# Reading the interface of a minibinder for a DUF2267 protein

The starting design is a 70-residue helical minibinder, and its target is a DUF2267 domain-containing protein from Marinicauda.

Target: MPDTNVSVLDESIHKTNAWLDEIEKTLGAQTRQAAFVALRSVLHALRDRLTVDEAAHLSAQLPMFVRGVFYDGYRPAKMPFPIYEKKAFLAHVGEGFGGAGNLGFSPEQATKAVFAALNAHVSPGEIEDVRMMLNTEIRELWPEPA

Starting design: MKKLKTFDEAEEYAYKQYEKFKKMGNNWEDYLYSALFIYLYMELKFYMKEGDKEKLEEIKEILNELKERV

Predicted starting complex, target first:
Amino acid sequence: MPDTNVSVLDESIHKTNAWLDEIEKTLGAQTRQAAFVALRSVLHALRDRLTVDEAAHLSAQLPMFVRGVFYDGYRPAKMPFPIYEKKAFLAHVGEGFGGAGNLGFSPEQATKAVFAALNAHVSPGEIEDVRMMLNTEIRELWPEPA
Amino acid sequence: MKKLKTFDEAEEYAYKQYEKFKKMGNNWEDYLYSALFIYLYMELKFYMKEGDKEKLEEIKEILNELKERV
């Protein structure tokens, strides 16, 4: 077994930067902060649509820093949160933008970008399990794997 | 030398760092660290209850690395 735990922190930093780079490129985001707001807002909205068990399964495939963000403010006793319609889901994403100024993208654009990042980093089986917790209109926001 | 030696020290440190970064709250990086520290704190509490010493050692090592770099 490992006698030297080489830099789990460095690995998580590298993976987190890869996620943010991809989201930045997909969105054409002007700043790293804007890409981060997209990531957090979409992960929270998605998390809140999952059962506690499915949230745990998905989170296990996230980089450590991203997993911390995923669970921030999580209230498992209220899940799955009854936001089933696309419009309501996107409104929930938009709430995560907070009072931030013009980010340069819509909640729908942010959702598509973060779902694309999930495709790139989470196993296909887990992606399918998560997608099945969403109604058809929301699943249609999920881009095809490249 | 200020390494975290015990799981209780690690737990206390994680919560203290969470509060520090939450209070600072100036940018997305402060948020990122506050979210990480509270997550690690909750994981420590969970594995202390479970008695999973291997997981506790892993988390303590992560917190020691954070303490040195952050």

The structures, and the binding outcomes drawn from them, are computed rather than measured.

Binder helix 2 supplies most of the interface. Its Trp28 lies against target Leu20, Arg32, Gln33 and Phe36, while its Tyr31 and Ala35 meet target Asp72. Binder Leu32, Tyr33 and Leu36 gather around target Phe65, and binder Tyr39 rests on target Arg67, Gly68 and Tyr71. From helix 3, binder Ile62, Glu65, Leu66 and Arg69 cover target Ser7 through Asp10, as well as Met64.

Each step substitutes binder residues in the incumbent, the best design so far.

## 1. Leu4→Ile + Tyr31→Glu

There is reason to expect that Leu4→Ile + Tyr31→Glu makes binding stronger. Tyr31 touches target Phe36, Arg40 and Val69 and hydrogen-bonds to Asp72. Glutamate stays against target Phe36 and forms a salt bridge with Arg40, although it sits near the like-charged Asp72. Binder Leu32 also gains target Thr16, and binder Ala35 gains target Val69.

The salt bridge is a plausible cause, but Leu4→Ile, in a loop off the interface, is not tested separately. Both substitutions are carried forward.

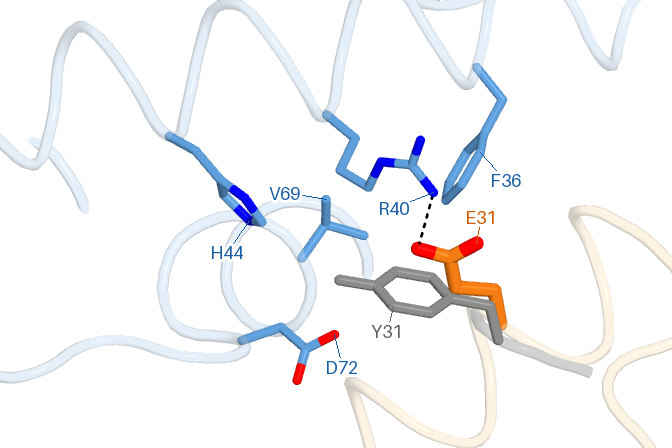
Tyr31→Glu with target Phe36, Arg40, His44, Val69 and Asp72, showing the old side chain in gray, the new in orange and target residues in blue. Here and below, any dashes link polar atoms that lie close in one sampled model; the text counts only contacts that most of the models share.

## 2. Glu43→Gln + Glu57→Lys

Versus the incumbent, Glu43→Gln + Glu57→Lys is predicted to bind about equally well. Neither position holds a lasting target contact, before or after. Binder Tyr39 loses its hydrogen bond to target Arg67, which suggests that this bond is dispensable. The incumbent stays.

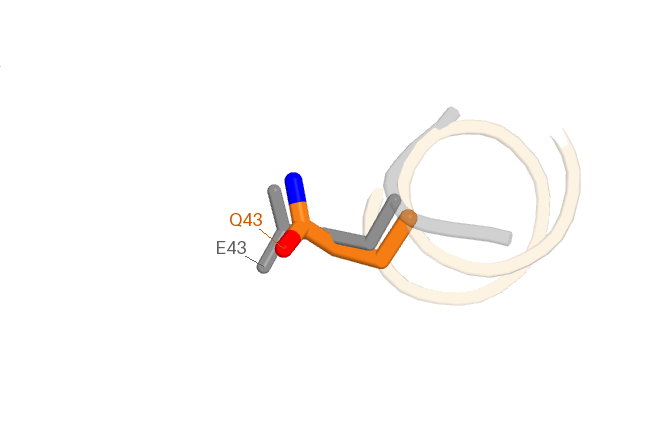
Glu43→Gln, with no target residue near enough to draw.

## 3. Gln17→Met + Ile62→Leu

With Gln17→Met + Ile62→Leu in place, modelled binding is about the same as the incumbent's. Position 17 lies off the interface. Leu62 keeps isoleucine's contact with target Met64 and also reaches Leu9, but the pair brings no evident benefit and is not kept.

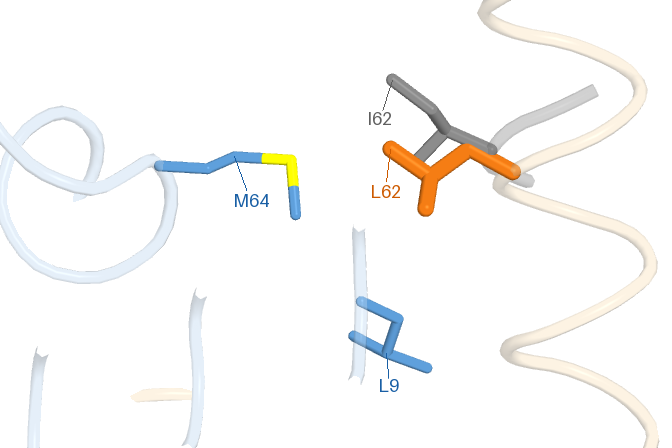
Ile62→Leu beside target Leu9 and Met64.

## 4. Glu11→Leu + Ile62→Leu

Glu11→Leu + Ile62→Leu is expected to weaken binding, and is dropped. Residue 62 touches target Met64 either way, and position 11 has no steady target partner, so the contacts do not explain the decline.

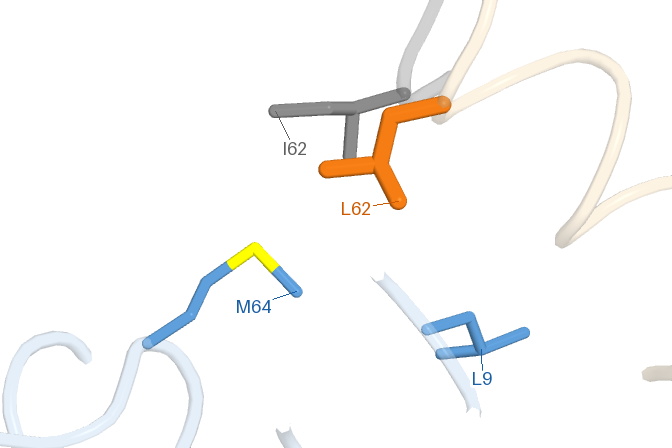
Ile62→Leu in this variant, with target Leu9 and Met64.

## 5. Trp28→Gly + Leu36→Gln + Ile38→His + Glu65→Phe

Against the incumbent, this variant is predicted to bind far worse. It cannot be placed reliably on the target, so we can reason only from the old contacts. Glycine removes the broad Trp28 ring, and glutamine puts a polar group where Leu36 meets target Met64 and Phe65. Phenylalanine's side chain cannot hydrogen-bond to target Ser7, the partner of binder Glu65. Any of these may contribute, and the incumbent stands.

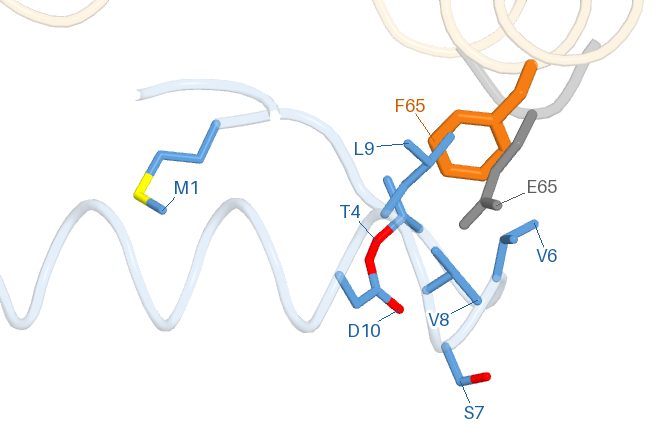
Glu65→Phe with nearby target residues, including Ser7, Val8, Leu9 and Asp10.

## 6. Trp28→Gln + Ala35→Lys + Glu65→Val + Arg69→Lys

With these substitutions, computed binding is far weaker than the incumbent's, and no dependable complex emerges. The Trp28 ring is again lost, and a long, charged lysine replaces the alanine tucked against target Val69 and Asp72. The helix 3 changes may also disturb the hydrogen bond to target Ser7 and the salt bridge to Asp10. None is retained.

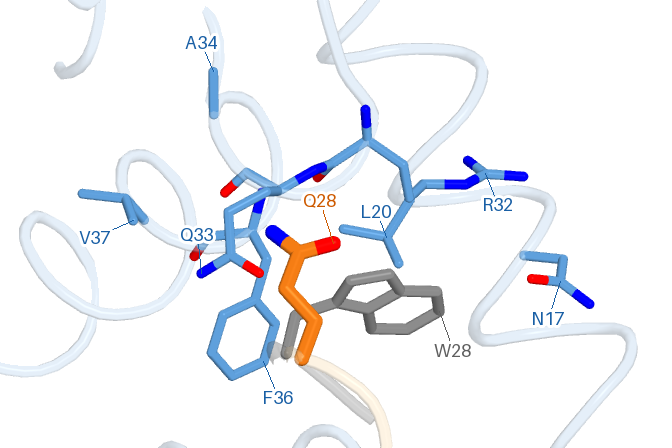
Trp28→Gln laid onto the incumbent's pose, near target residues including Leu20, Arg32, Gln33 and Phe36.

## 7. Glu31→Lys + Tyr39→Pro

There is reason to expect that Glu31→Lys + Tyr39→Pro makes binding much weaker. The variant's position is uncertain, but in the old arrangement lysine would face the like charge of target Arg40. Proline removes the ring lying on target Arg67, Gly68 and Tyr71, and may kink binder helix 2. The pair is set aside.

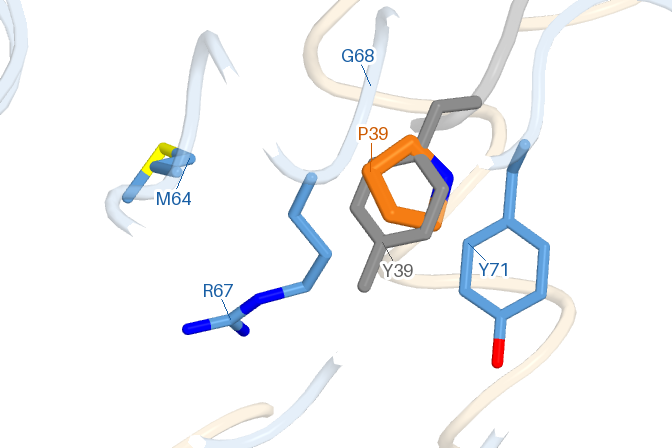
Tyr39→Pro with target Met64, Arg67, Gly68 and Tyr71.

## 8. Asn27→Leu + Glu31→Asn + Tyr39→Ser + Leu66→Val

Versus the incumbent, this set is modelled to bind far worse. The binder shifts on the target. Neutral Asn31 keeps target Phe36 but loses Arg40, while the small Ser39 still hydrogen-bonds to target Arg67 but no longer covers Gly68 or Tyr71. Binder Trp28 lets go of target Gln33, and binder Leu32 of target Thr16.

New contacts, including a hydrogen bond from binder Tyr18 to target Asp72, apparently fail to compensate. The incumbent remains.

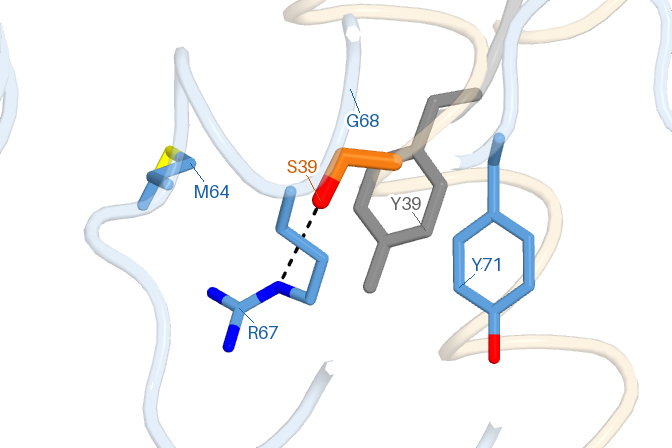
Tyr39→Ser with target Met64, Arg67, Gly68 and Tyr71.

## 9. Asp30→Met + Glu31→Lys + Leu56→Glu + Lys60→Leu

With this set in place, predicted binding is far weaker, and the binder has no clear placement. Of these positions, only 31 steadily touches the target in the incumbent. That points toward charge reversal beside target Arg40, although the other changes could affect the binder's fold. The set is discarded.

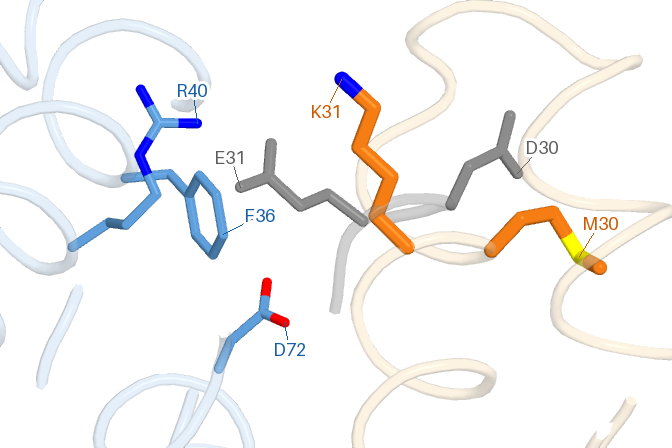
Glu31→Lys + Asp30→Met laid onto the incumbent's pose, with target Phe36, Arg40 and Asp72.

## 10. Glu31→Lys + Leu32→Phe + Tyr39→Arg + Ile62→Arg

These substitutions are expected to weaken binding greatly, and they yield no trustworthy arrangement. In the old one, Lys31 would face target Arg40, and Arg39 would face target Arg67, so repulsion is plausible at both sites. Binder Arg62 would also bring charge to the nonpolar target Met64. The incumbent is unchanged.

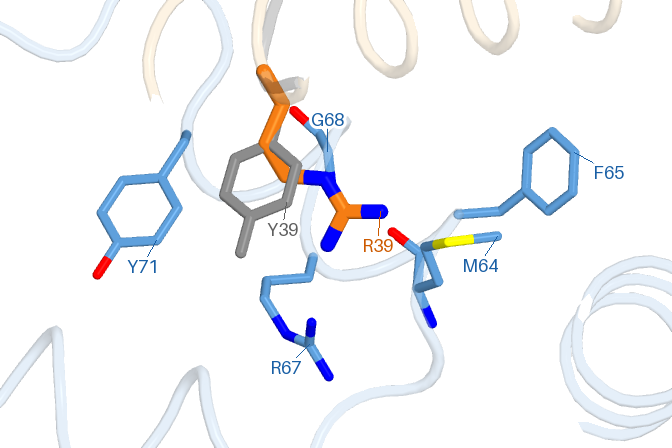
Tyr39→Arg laid onto the incumbent's pose, with target Met64, Phe65, Arg67, Gly68 and Tyr71.

## 11. Tyr33→Val + Ala35→Ile + Ile62→Gln + Leu66→Lys

Compared with the incumbent, this variant is computed to bind far worse, and its placement is unresolved. Valine removes an aromatic partner of target Phe65, and isoleucine may crowd the space that Ala35 occupies. Gln62 and Lys66 offer polar groups to the hydrophobic target Met64 and Leu9. Nothing carries forward.

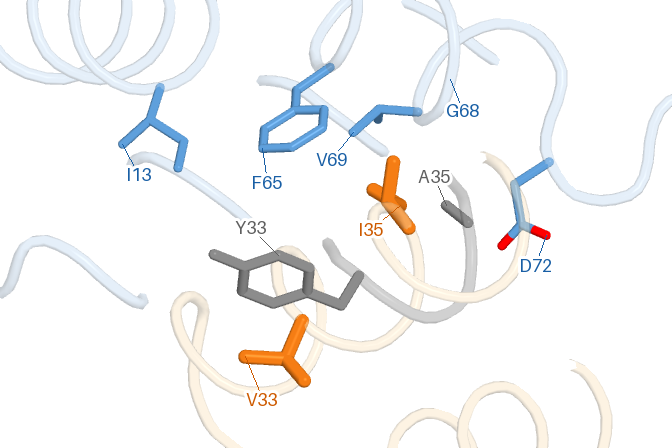
Ala35→Ile + Tyr33→Val with target Ile13, Phe65, Gly68, Val69 and Asp72.

## 12. Glu31→Asp + Leu32→Trp + Ala35→Val + Glu65→Ile

With these changes, expected binding is far weaker than the incumbent's, again without a reliable complex. Aspartate keeps the negative charge but may be too short to pair well with target Arg40. Trp32 and Val35 add bulk near target Phe65 and Val69, and Ile65 gives up a polar group beside target Ser7. The causes cannot be separated, and the set is dropped.

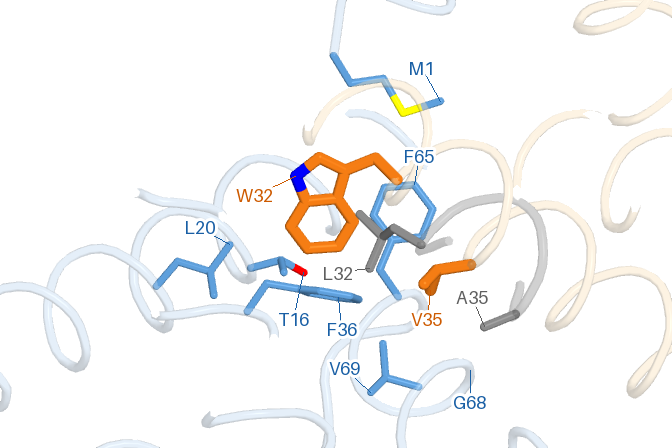
Ala35→Val + Leu32→Trp among target residues including Thr16, Phe36, Phe65 and Val69.

## 13. Met1→Ser + Ile38→Val + Tyr41→Gly + Asp52→Asn

There is reason to expect that this set makes binding stronger. Ile38 only grazes target Asp72, and valine makes no lasting contact. The other positions are off the interface both before and after, so the contacts leave the gain unexplained. The whole set enters the new incumbent.

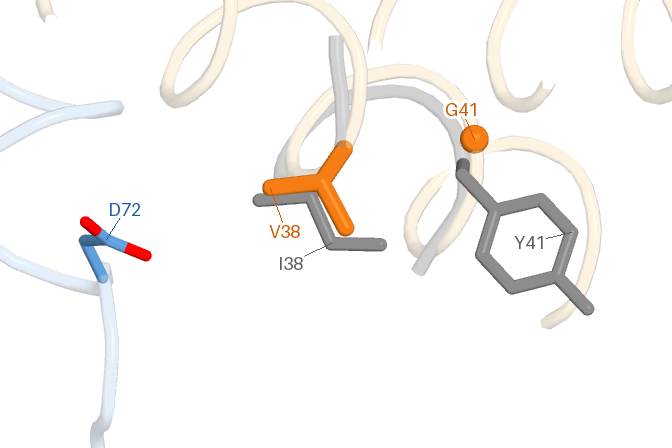
Ile38→Val + Tyr41→Gly with target Asp72.

## 14. Glu31→Met + Leu32→Ile + Ala35→Lys + Leu36→Phe

Versus the new incumbent, this variant is predicted to bind far worse. Met31 keeps target Phe36 but loses the salt bridge to Arg40. Lys35 gains a bridge to target Asp72, yet also sits close to the positive Arg40. Ile32 trades target Thr16 for Phe36, the binder's new Phe36 keeps leucine's partners, and binder Ile62 loses target Met64.

A new salt bridge seems a poor exchange here when it comes with a nearby repulsion and the loss of another bridge. The incumbent stays.

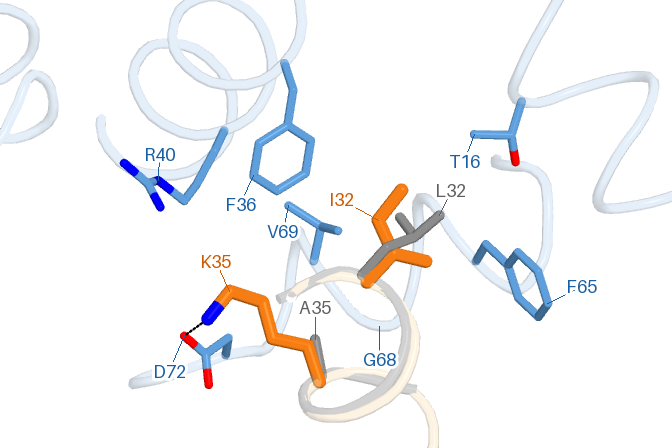
Ala35→Lys + Leu32→Ile among target residues including Thr16, Phe36, Arg40, Phe65 and Asp72.

## 15. Ala14→Gly + Ile62→Leu

With Ala14→Gly + Ile62→Leu in place, modelled binding is far weaker than the incumbent's. The contacts do not account for this: Leu62 adds target Val8 and Leu9 to Met64, binder Leu66 gains target Phe65, and binder Arg69 hydrogen-bonds to target Ser7.

Because Leu62 is tolerated in step 3, on an earlier incumbent, one possibility is that Gly14 destabilizes helix 1 without touching the target. The pair is not kept.

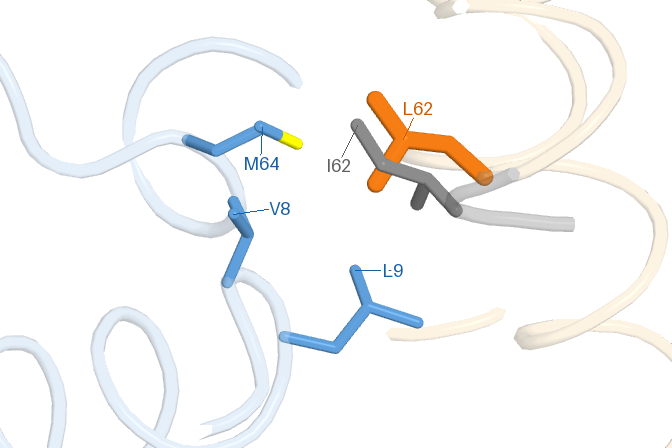
Ile62→Leu with target Val8, Leu9 and Met64.

## 16. Glu31→Lys + Leu36→Trp + Tyr39→Trp + Glu65→Asp

This set is expected to make binding far weaker, and it gives no credible placement. Lysine again reverses the charge facing target Arg40. The tryptophans may overfill the surface from target Met64 to Tyr71, and the shorter Asp65 may miss target Ser7. The incumbent holds.

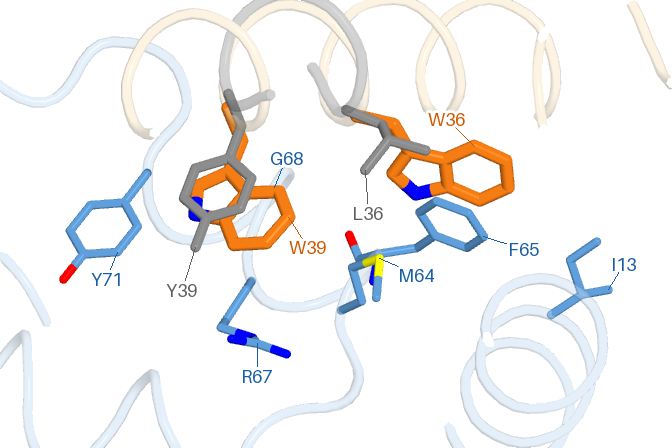
Tyr39→Trp + Leu36→Trp with target Ile13, Met64, Phe65, Arg67, Gly68 and Tyr71.

## The final design and what the target favors

The best design comes from step 13 and carries Met1→Ser + Leu4→Ile + Tyr31→Glu + Ile38→Val + Tyr41→Gly + Asp52→Asn. It is predicted to bind better than the start, with a confidently modelled interface.

Final design: SKKIKTFDEAEEYAYKQYEKFKKMGNNWEDELYSALFVYLGMELKFYMKEGNKEKLEEIKEILNELKERV

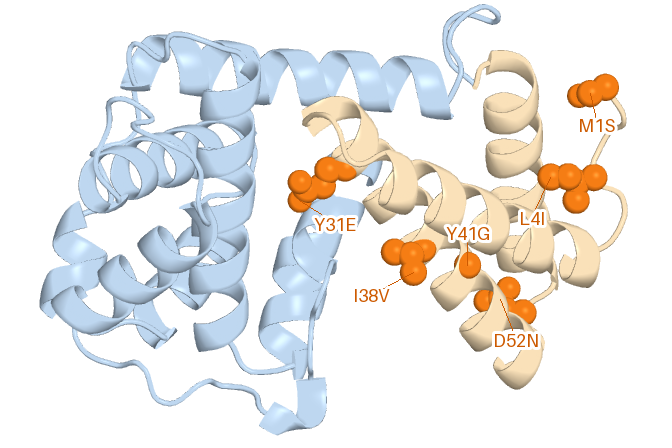
The final complex, with the target pale blue, the binder pale orange and side chains that differ from the start as orange spheres.

On binder helix 2, the predictions favor a large aromatic at 28 against target Leu20 and Phe36, and glutamate at 31 opposite target Arg40. They also favor leucines at 32 and 36 with tyrosine at 33 around target Phe65, a small alanine at 35, and tyrosine at 39 across target Arg67, Gly68 and Tyr71. On helix 3, they favor hydrophobic Ile62 and Leu66 against target Met64 and Leu9, with polar Glu65 and Arg69 meeting target Ser7 and Asp10.

The predictions argue against positive charge near target Arg40, extra bulk at binder positions 32, 35 and 36, polar replacements for hydrophobic contacts, and proline in helix 2. Every step combines substitutions, so these preferences are inferences, and changes away from the interface can move predicted binding as well.